# Changing a nanobody against a putative quinol monooxygenase

The target is a putative quinol monooxygenase from Alteromonadaceae.

Target sequence: GRSDAFTRGGFAIMPHATAPLSLMLYVVEKEVSLKKIILSGYIDVPNDQIKLVKSALPKHIELTQQENGCLTFKVTQRTNEPNIFDVYEEFVDKEAFEKHQKRVSNSDWGIASKNALRHYVITEV

Starting nanobody, numbered straight along the chain: QVQLQESGGGLVQPGGSLRLSCAASGTNIEYTEMGWYRQAPGKERELVASISILGTTNYAESVEGRFTISRDNVKNTLYLQMNSLKPEDTAMYYCRDEFSGSWGQGTQVTVSS

Backbone model:
């Protein structure tokens, strides 16, 4: 096991001559933060399912905007590519995002869009 | 169309290990929740392990500490590492794409002396 040097791979802490050991440990722990989850991209809906997906969209937006931790939620059908729905979502943290994902998978929207191809970028900010 | 193909099952002695694979096509497993389920003869299909879109894992109490779910997003393949196998783990094992509701055809795991 590793023993006597300050760690690499994130946070490095240099002890002061007067710094207490407990303060050094707590300083390392202070860098844990709640990070927003941002999802952006689009879904590609099979042509014969566009009408079903579109009809389920208003309720999907309403229910998502009522979820705790939903900061932004936008889904917009492209005018020139009616099979493509652009998606932009912001959630306060991982827990909020994962609760949203679980609700969606069992929702009318989730059922309607189950065959859509998802093209996302997901980041923690 | 989502297609899921399990492999890696077989006959193993108690205490042994197996690694199951689930090759996916028609979906990107990175952007969905994936699960492993099992069904023993005469019993209901039960969730064994799941991995969320963010990589958060969950396990049934009966397998926690012995099984590990993981995925390789480059190969688009889901895995279940099964260690310290017991006769009660004998079942048909299925992978599932939780978003689409699609199931694989299953792979048999048999633990017996």
């Amino acid at each position: 096991g590793r023993s006597d040097a300050f760690t690499r791979g994130g946070f490095a802490i240099m002890p002061h001559a007067t710094a207490p050991l407990s303060l050094m440990l707590y300083v390392v722990e202070k860098e844990v933060s709640l990070k927003k989850i941002i999802l952006s991209g689009y879904i590609d809906v099979p042509n014969d399912q566009i009408k079903l997906v579109k009809s389920a969209l208003p309720k999907h937006i309403e229910l998502t905007q009522q979820e705790n931790g939903c900061l932004t939620f936008k889904v917009t059908q492209r005018t020139n590519e009616p099979n493509i729905f652009d998606v932009y979502e912001e959630f306060v943290d991982k827990e909020a995002f994962e609760k949203h994902q679980k609700r969606v998978s069992n929702s009318d929207w989730g059922i309607a869009s189950k065959n859509a191809l998802r093209h996302y970028v997901i980041t923690e900010v | 169309q989502v297609q899921l193909q399990e492999s890696g099952g077989g006959l193993v002695q108690p205490g042994g290990s197996l690694r199951l694979s689930c090759a996916a096509s028609g979906t990107n497993i990175e952007y969905t929740e994936m699960g492993w389920y099992r069904q023993a003869p005469g019993k209901e299909r039960e969730l064994v392990a799941s991995i969320s879109i963010l990589g958060t894992t969950n396990y049934a109490e009966s397998v926690e500490g012995r099984f590990t779910i993981s995925r390789d997003n480059v190969k688009n393949t889901l895995y279940l590492q099964m260690n310290s196998l017991k006769p009660e783990d004998t079942a048909m094992y299925y992978c599932r794409d939780e978003f689409s509701g699609s199931w694989g055809q299953g792979t048999q795991v048999t633990v017996s002396s």

Every structure and outcome here is a computer prediction, with nothing measured in the lab.

## Mutant 1: F99M

With F99M, the mutant ranks far worse than the starting design. The binder's Phe99, in CDR3, rests against the target's Val104, Ser105 and Arg118, whereas the methionine version has no reliable docked structure. This design may depend on the rigid ring, and it remains the incumbent, the best so far.

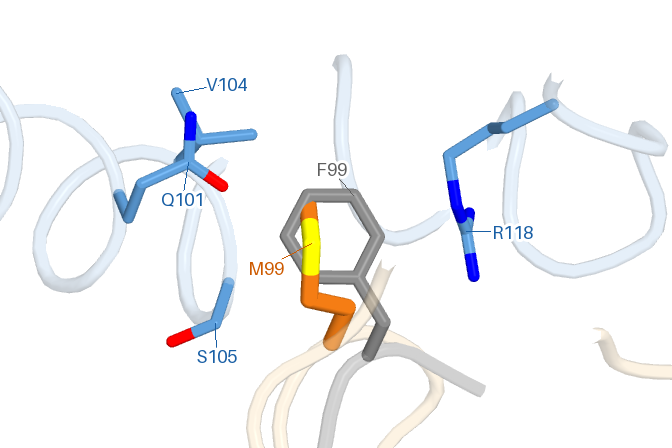
F99M near the target's Val104, Ser105 and Arg118, with the old side chain gray, the new one orange and target residues blue. The close-ups each come from a single predicted structure, whose polar contacts are dashed; a bond that most other predictions lack is treated as absent in the text.

## Mutant 2: I53L

I53L leaves the prediction essentially level. At this CDR2 position, isoleucine and leucine both contact the target's Gln101 and Ile122, as might be expected of equally sized hydrophobic side chains. The incumbent stays.

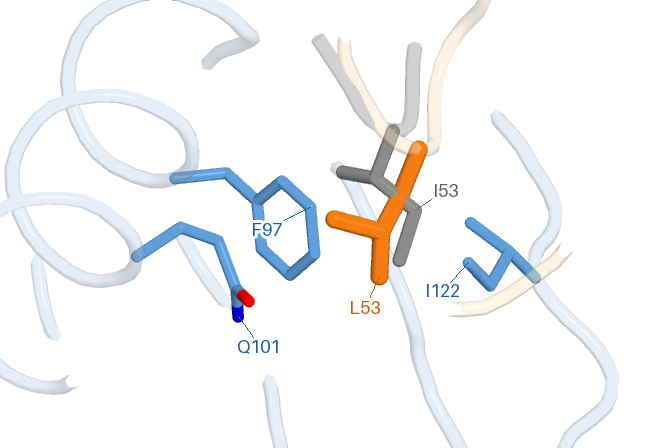
I53L with the target's Phe97, Gln101 and Ile122.

## Mutant 3: Y31D

Y31D comes out far behind in the prediction and is dropped. In CDR1, the binder's Tyr31 lies against the target's Tyr120 and hydrogen-bonds to that residue's backbone, while its own backbone bonds to the target's Arg118. Aspartate gives no dependable pose, perhaps because a charge is costly to bury against this strand.

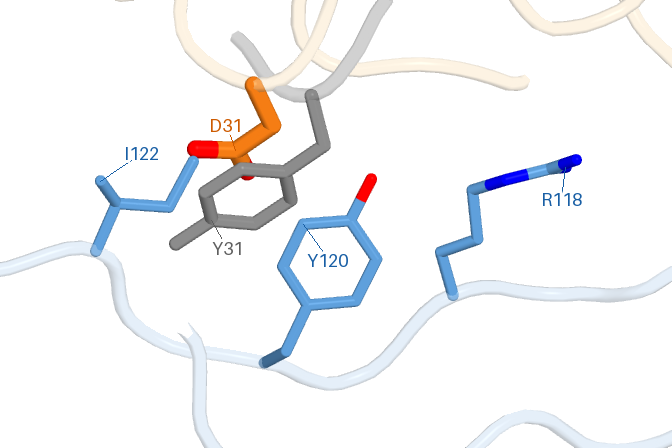
Y31D beside the target's Arg118, Tyr120 and Ile122.

## Mutant 4: I53M

The modelled interface improves with I53M. The binder's residue 53 keeps its contact with the target's Ile122 and trades Gln101 for Phe97. Longer and more flexible than isoleucine or leucine, methionine probably reaches this hydrophobic patch more easily. This mutant becomes the incumbent.

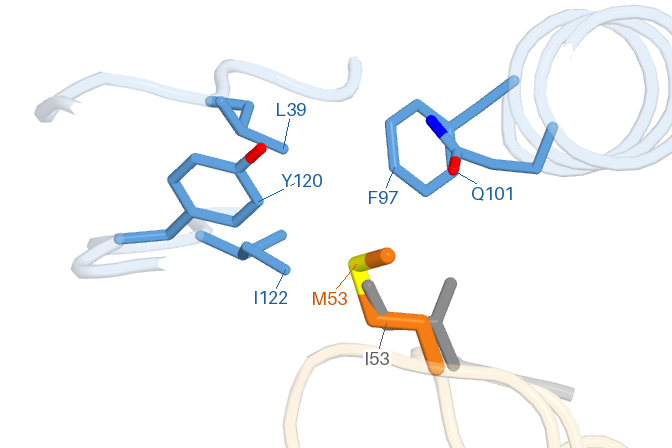
I53M among the target's Leu39, Phe97, Gln101, Tyr120 and Ile122.

## Mutant 5: Y31F

Y31F ranks better and is carried forward alongside I53M. Removing the hydroxyl costs the hydrogen bond to the backbone of the target's Tyr120, but the ring still meets Arg118 and Tyr120 and now reaches Ile122. The added nonpolar contact may outweigh the lost bond.

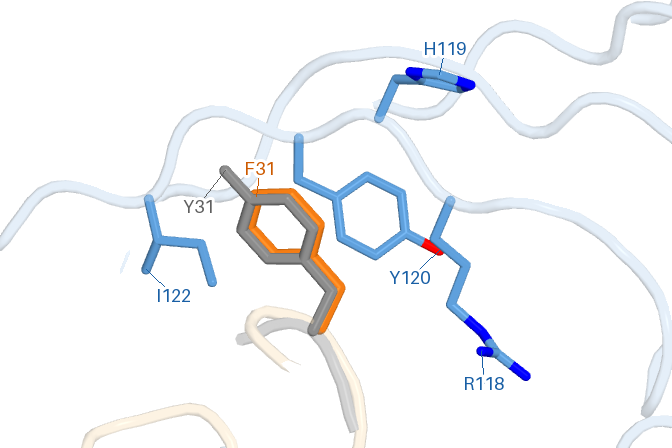
Y31F along the target's Arg118, His119, Tyr120 and Ile122.

## Mutant 6: T32V/L54R

Under T32V/L54R, the modelled interface deteriorates sharply, so neither change is kept. The binder docks differently. Its Leu54 had nestled among the target's Lys94, Phe97, Glu98 and Ile122, while Arg54 contacts Glu95 and forms a salt bridge with Glu98. In CDR1, Thr32 only grazed the target's Arg118, and Val32 only grazes Gln101 and Ile122. Losing leucine's packing is a plausible cause, though the changes cannot be separated.

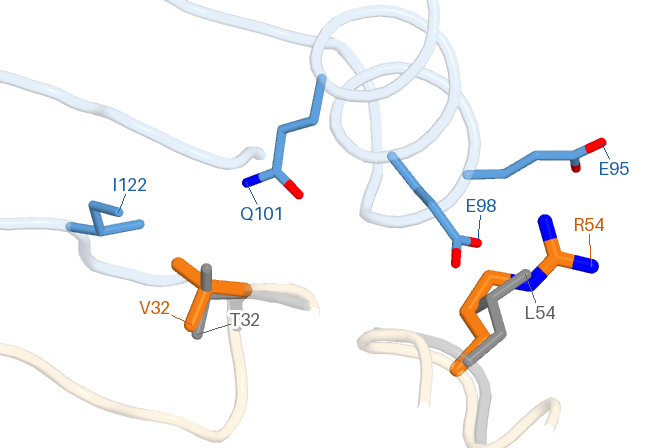
T32V/L54R with the target's Glu95, Glu98, Gln101 and Ile122, the old binder overlaid on the new pose.

## Mutant 7: S52G

S52G ranks far worse and is discarded. The binder's Ser52, in CDR2, hydrogen-bonds to the target's Glu98, and with glycine the prediction finds no convincing arrangement. Glycine removes the hydroxyl and may also loosen the loop.

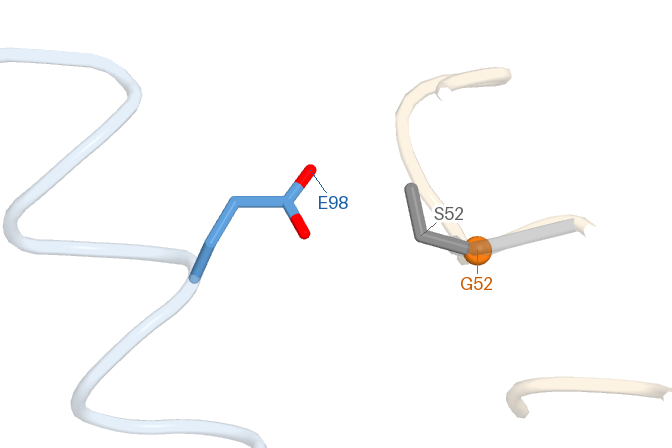
S52G near the target's Glu98, with the mutant overlaid on the earlier pose.

## Mutant 8: F99M

Tried on an incumbent that now carries Y31F/I53M, F99M makes little difference to the ranking. Phenylalanine touches the target's Gln101, Ser105 and Arg118, and methionine retains only Arg118. Improvements elsewhere may let the binder tolerate a change that was so costly before. With nothing gained, Phe99 stays.

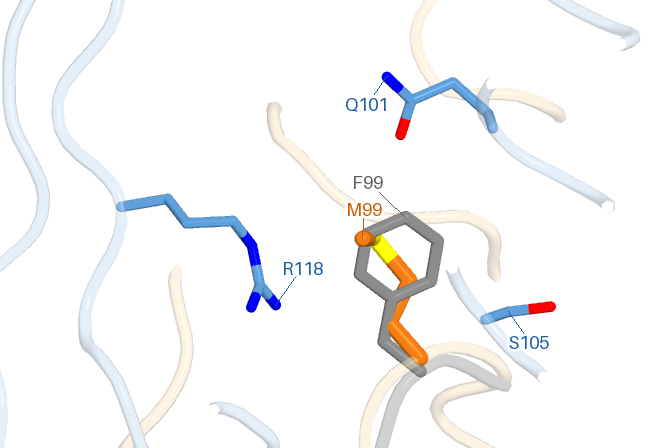
F99M with the target's Gln101, Ser105 and Arg118.

## Mutant 9: N28L

N28L falls far behind in the prediction and is not kept. The binder's Asn28, in CDR1, only brushes the target's Arg118. Leu28 appears in a different pose, pairing backbone to backbone with the target's Ile122 and contacting Thr123 and Glu124. The faint original contact does not explain so large an effect, though asparagine may help shape the loop.

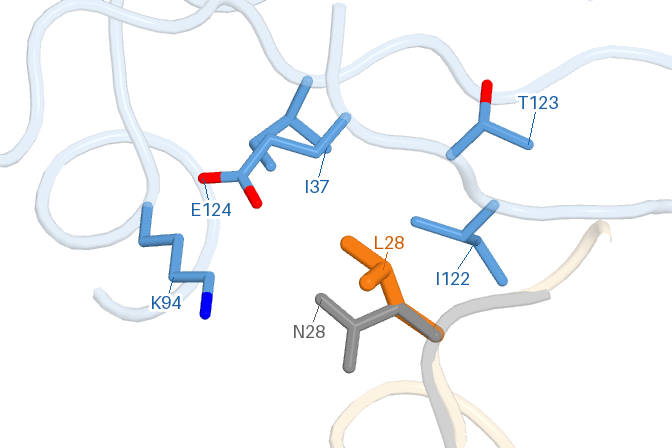
N28L near the target's Ile122, Thr123 and Glu124, the old binder overlaid on the new pose.

## Mutant 10: F31L/T32L

The F31L/T32L mutant ranks far below the incumbent, which stands. No trustworthy pose replaces the one in which the binder's Phe31 covers the target's Arg118, Tyr120 and Ile122 and Thr32 skims Arg118. Leucine may fit poorly at either position, or both.

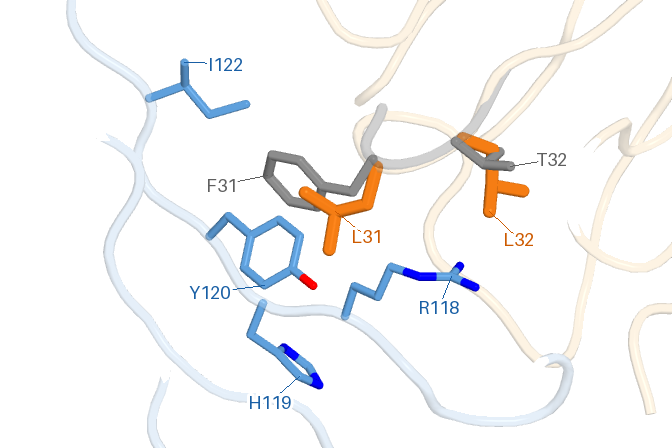
F31L/T32L by the target's Arg118, Tyr120 and Ile122, with the mutant overlaid on the earlier pose.

## Mutant 11: S100T

S100T ranks worse, so serine is retained. Both side chains at this CDR3 position lean on Lys114, in a target loop. The contacts do not reveal why the extra methyl group hurts.

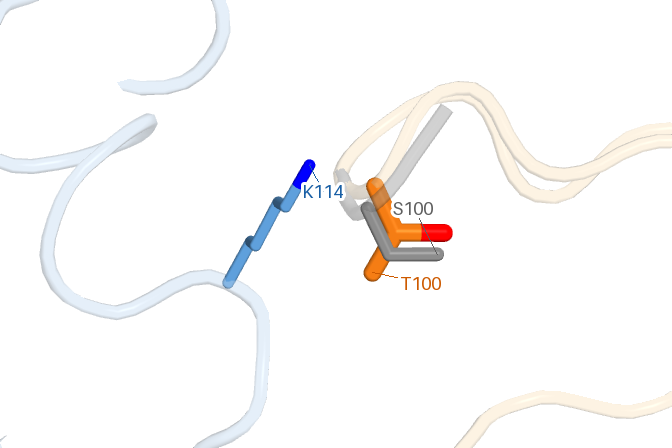
S100T next to the target's Lys114.

## Mutant 12: T56Y

The modelled interface deteriorates badly with T56Y, and the incumbent holds. In CDR2, the binder's Thr56 hydrogen-bonds to the target's Lys94 and Glu98. Tyrosine touches both but bonds to neither, probably because its hydroxyl sits too far from the backbone to take over threonine's role.

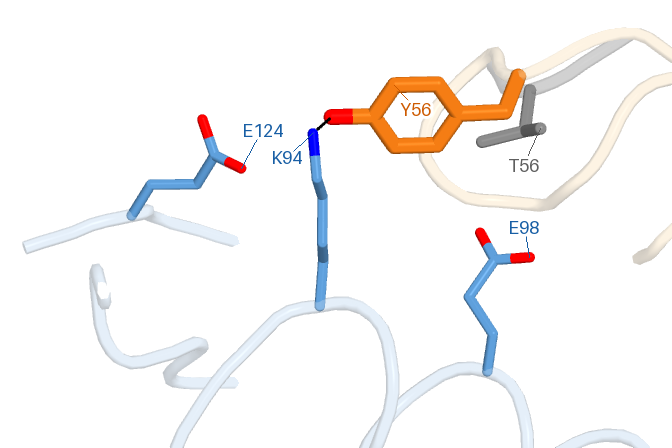
T56Y with the target's Lys94, Glu98 and Glu124.

## Mutant 13: L54N

L54N comes out far behind in the prediction and is set aside. The binder's Leu54 fits against the target's Lys94, Phe97, Glu98 and Ile122, while asparagine yields no reliable complex. The two are similar in size, which suggests that this site needs a nonpolar side chain.

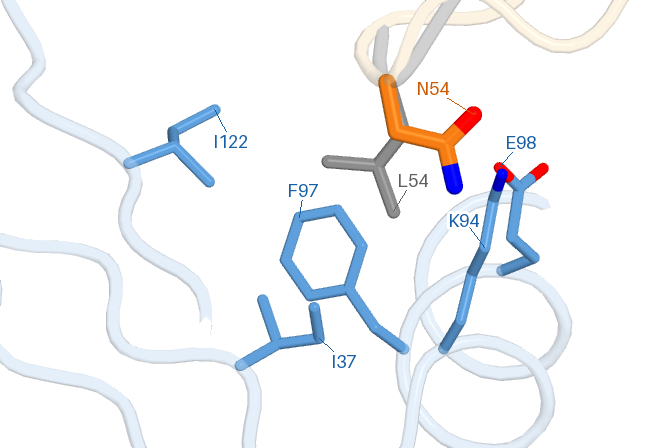
L54N among the target's Lys94, Phe97, Glu98 and Ile122, with the mutant overlaid on the earlier pose.

## Mutant 14: F31N

F31N comes out ahead in the prediction and becomes the incumbent. The binder's Asn31 gives up the ring's contact with the target's Ile122 but still lies against Arg118 and Tyr120. It hydrogen-bonds to the backbone of Tyr120, and its own backbone bonds to Arg118. A compact, neutral amide seems well matched to this strand.

The gain comes despite losses elsewhere. The binder's Thr56 no longer bonds to the target's Lys94, and its Phe99 and Ser100 lose touch with the target's Gln101 and Lys114, respectively.

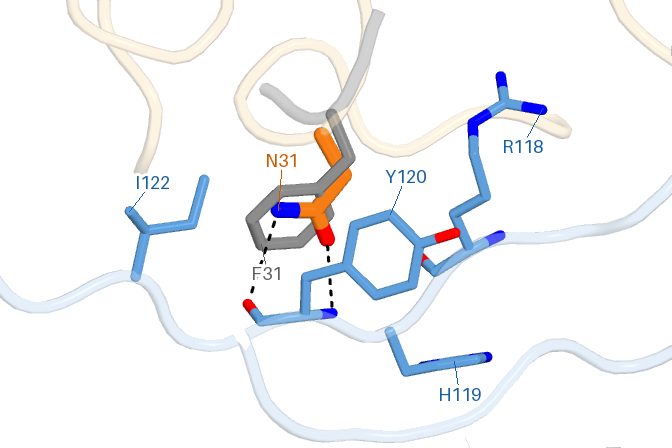
F31N along the target's Arg118, His119, Tyr120 and Ile122.

## Mutant 15: F99N

With F99N, the ranking is far worse, and phenylalanine stays. The binder's Phe99 contacts the target's Ser105 and Arg118, whereas asparagine hydrogen-bonds to Arg118 and loses Ser105. Methionine also lost Ser105 in mutant 8 at little cost, so the trouble may be the loss of nonpolar bulk.

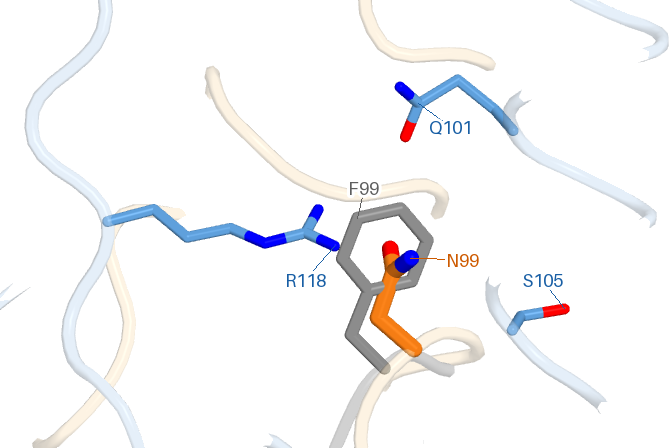
F99N beside the target's Gln101, Ser105 and Arg118.

## Mutant 16: N31W/L54M

N31W/L54M ranks far worse and is rejected. In the incumbent, the binder's Asn31 bonds to the target's Arg118 and Tyr120, and Leu54 sits against Ile37, Lys94, Phe97 and Glu98. The mutant has no credible pose. Tryptophan could be too bulky, but this pair alone cannot show which change is responsible.

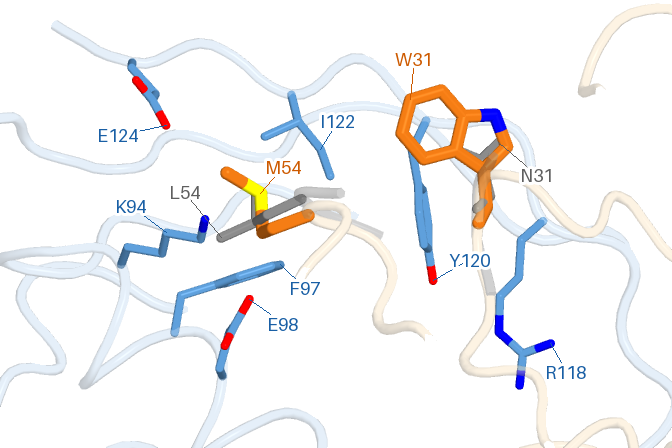
N31W/L54M with the target's Lys94, Phe97, Glu98, Arg118, Tyr120 and Ile122.

## Mutant 17: L54M

On its own, L54M ranks about even with the incumbent. Methionine keeps leucine's contacts and extends to the target's Ile122 and Glu124, while the binder's Thr56 regains its bond to Lys94. The extra contacts bring no clear predicted benefit, so Leu54 stays. This tolerance points to tryptophan as the main problem in mutant 16.

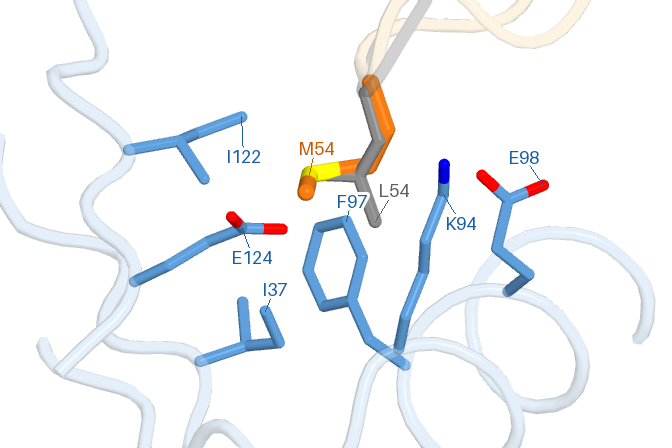
L54M among the target's Ile37, Lys94, Phe97, Glu98, Ile122 and Glu124.

## Mutant 18: N31K

N31K lands far behind in the prediction, leaving Asn31 in place. Where asparagine hydrogen-bonds along the target's Arg118 and Tyr120, lysine produces no dependable docking. Repulsion from Arg118 is possible, but aspartate also fared badly here, so charge of either sign may be unwelcome.

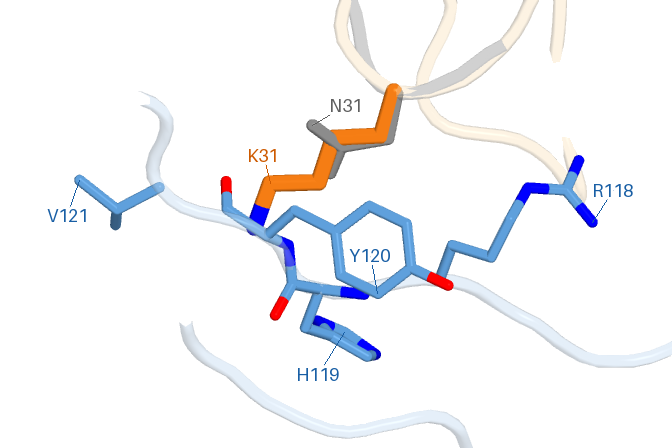
N31K near the target's Arg118, His119, Tyr120 and Val121, with the mutant overlaid on the earlier pose.

## Mutant 19: S52T/G101R

The modelled interface improves with S52T/G101R, and both changes are kept. The binder's Thr52 preserves serine's hydrogen bond to the target's Glu98 and adds packing against it. In CDR3, Gly101 had no consistent contact, while Arg101 hydrogen-bonds to the backbone of the target's Ser105. The binder's Thr56 also recovers its bond to Lys94. Either change could account for the gain, since neither is tested alone.

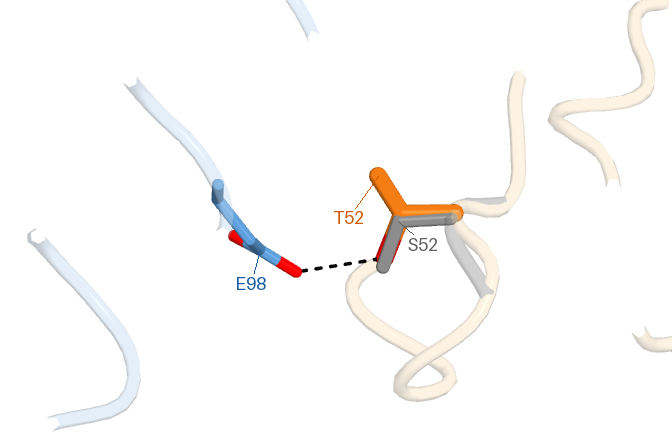
S52T, one change in this pair, beside the target's Glu98.

## The final design

The best design is mutant 19, carrying Y31N/S52T/I53M/G101R relative to the start. It ranks far better than the starting nanobody, and its interface is predicted with confidence.

Final sequence: QVQLQESGGGLVQPGGSLRLSCAASGTNIENTEMGWYRQAPGKERELVASITMLGTTNYAESVEGRFTISRDNVKNTLYLQMNSLKPEDTAMYYCRDEFSRSWGQGTQVTVSS

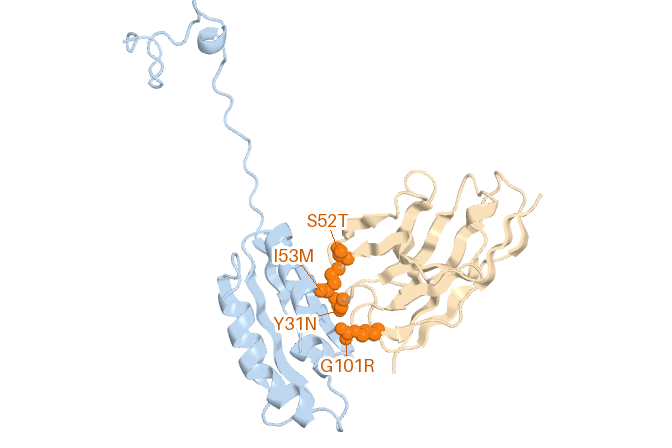
The whole final complex, with the target pale blue, the binder pale orange and side chains that differ from the start as orange spheres.

## What this target wants from a binder

The predictions favor nonpolar CDR2 side chains against the target's Phe97 and Ile122: methionine at binder position 53, and leucine or methionine at 54. Beside them, they favor small hydroxyl-bearing residues, with Thr52 and Thr56 bonding to the target's Glu98 and Thr56 also reaching Lys94.

Along the target's Arg118 and Tyr120, binder position 31 does best with asparagine, followed by phenylalanine and then tyrosine. In the final model, the binder's Asn28 also bonds to the backbone of Arg118. Its Glu33 and Asp97 form salt bridges with the target's Lys102 and Arg118, respectively, though neither is varied.

In CDR3, phenylalanine is the safest choice at 99, against the target's Ser105 and Arg118, and serine outranks threonine at 100. The binder's Arg101 reaches the backbone of Ser105, but its benefit is seen only together with Thr52.

The predictions argue against charge or tryptophan at binder position 31, leucine at 28, glycine at 52, asparagine at 54 or 99, and tyrosine at 56. The pairs T32V/L54R and F31L/T32L also fare poorly. A new salt bridge or hydrogen bond does not ensure a better prediction, particularly when it comes at the expense of nonpolar packing.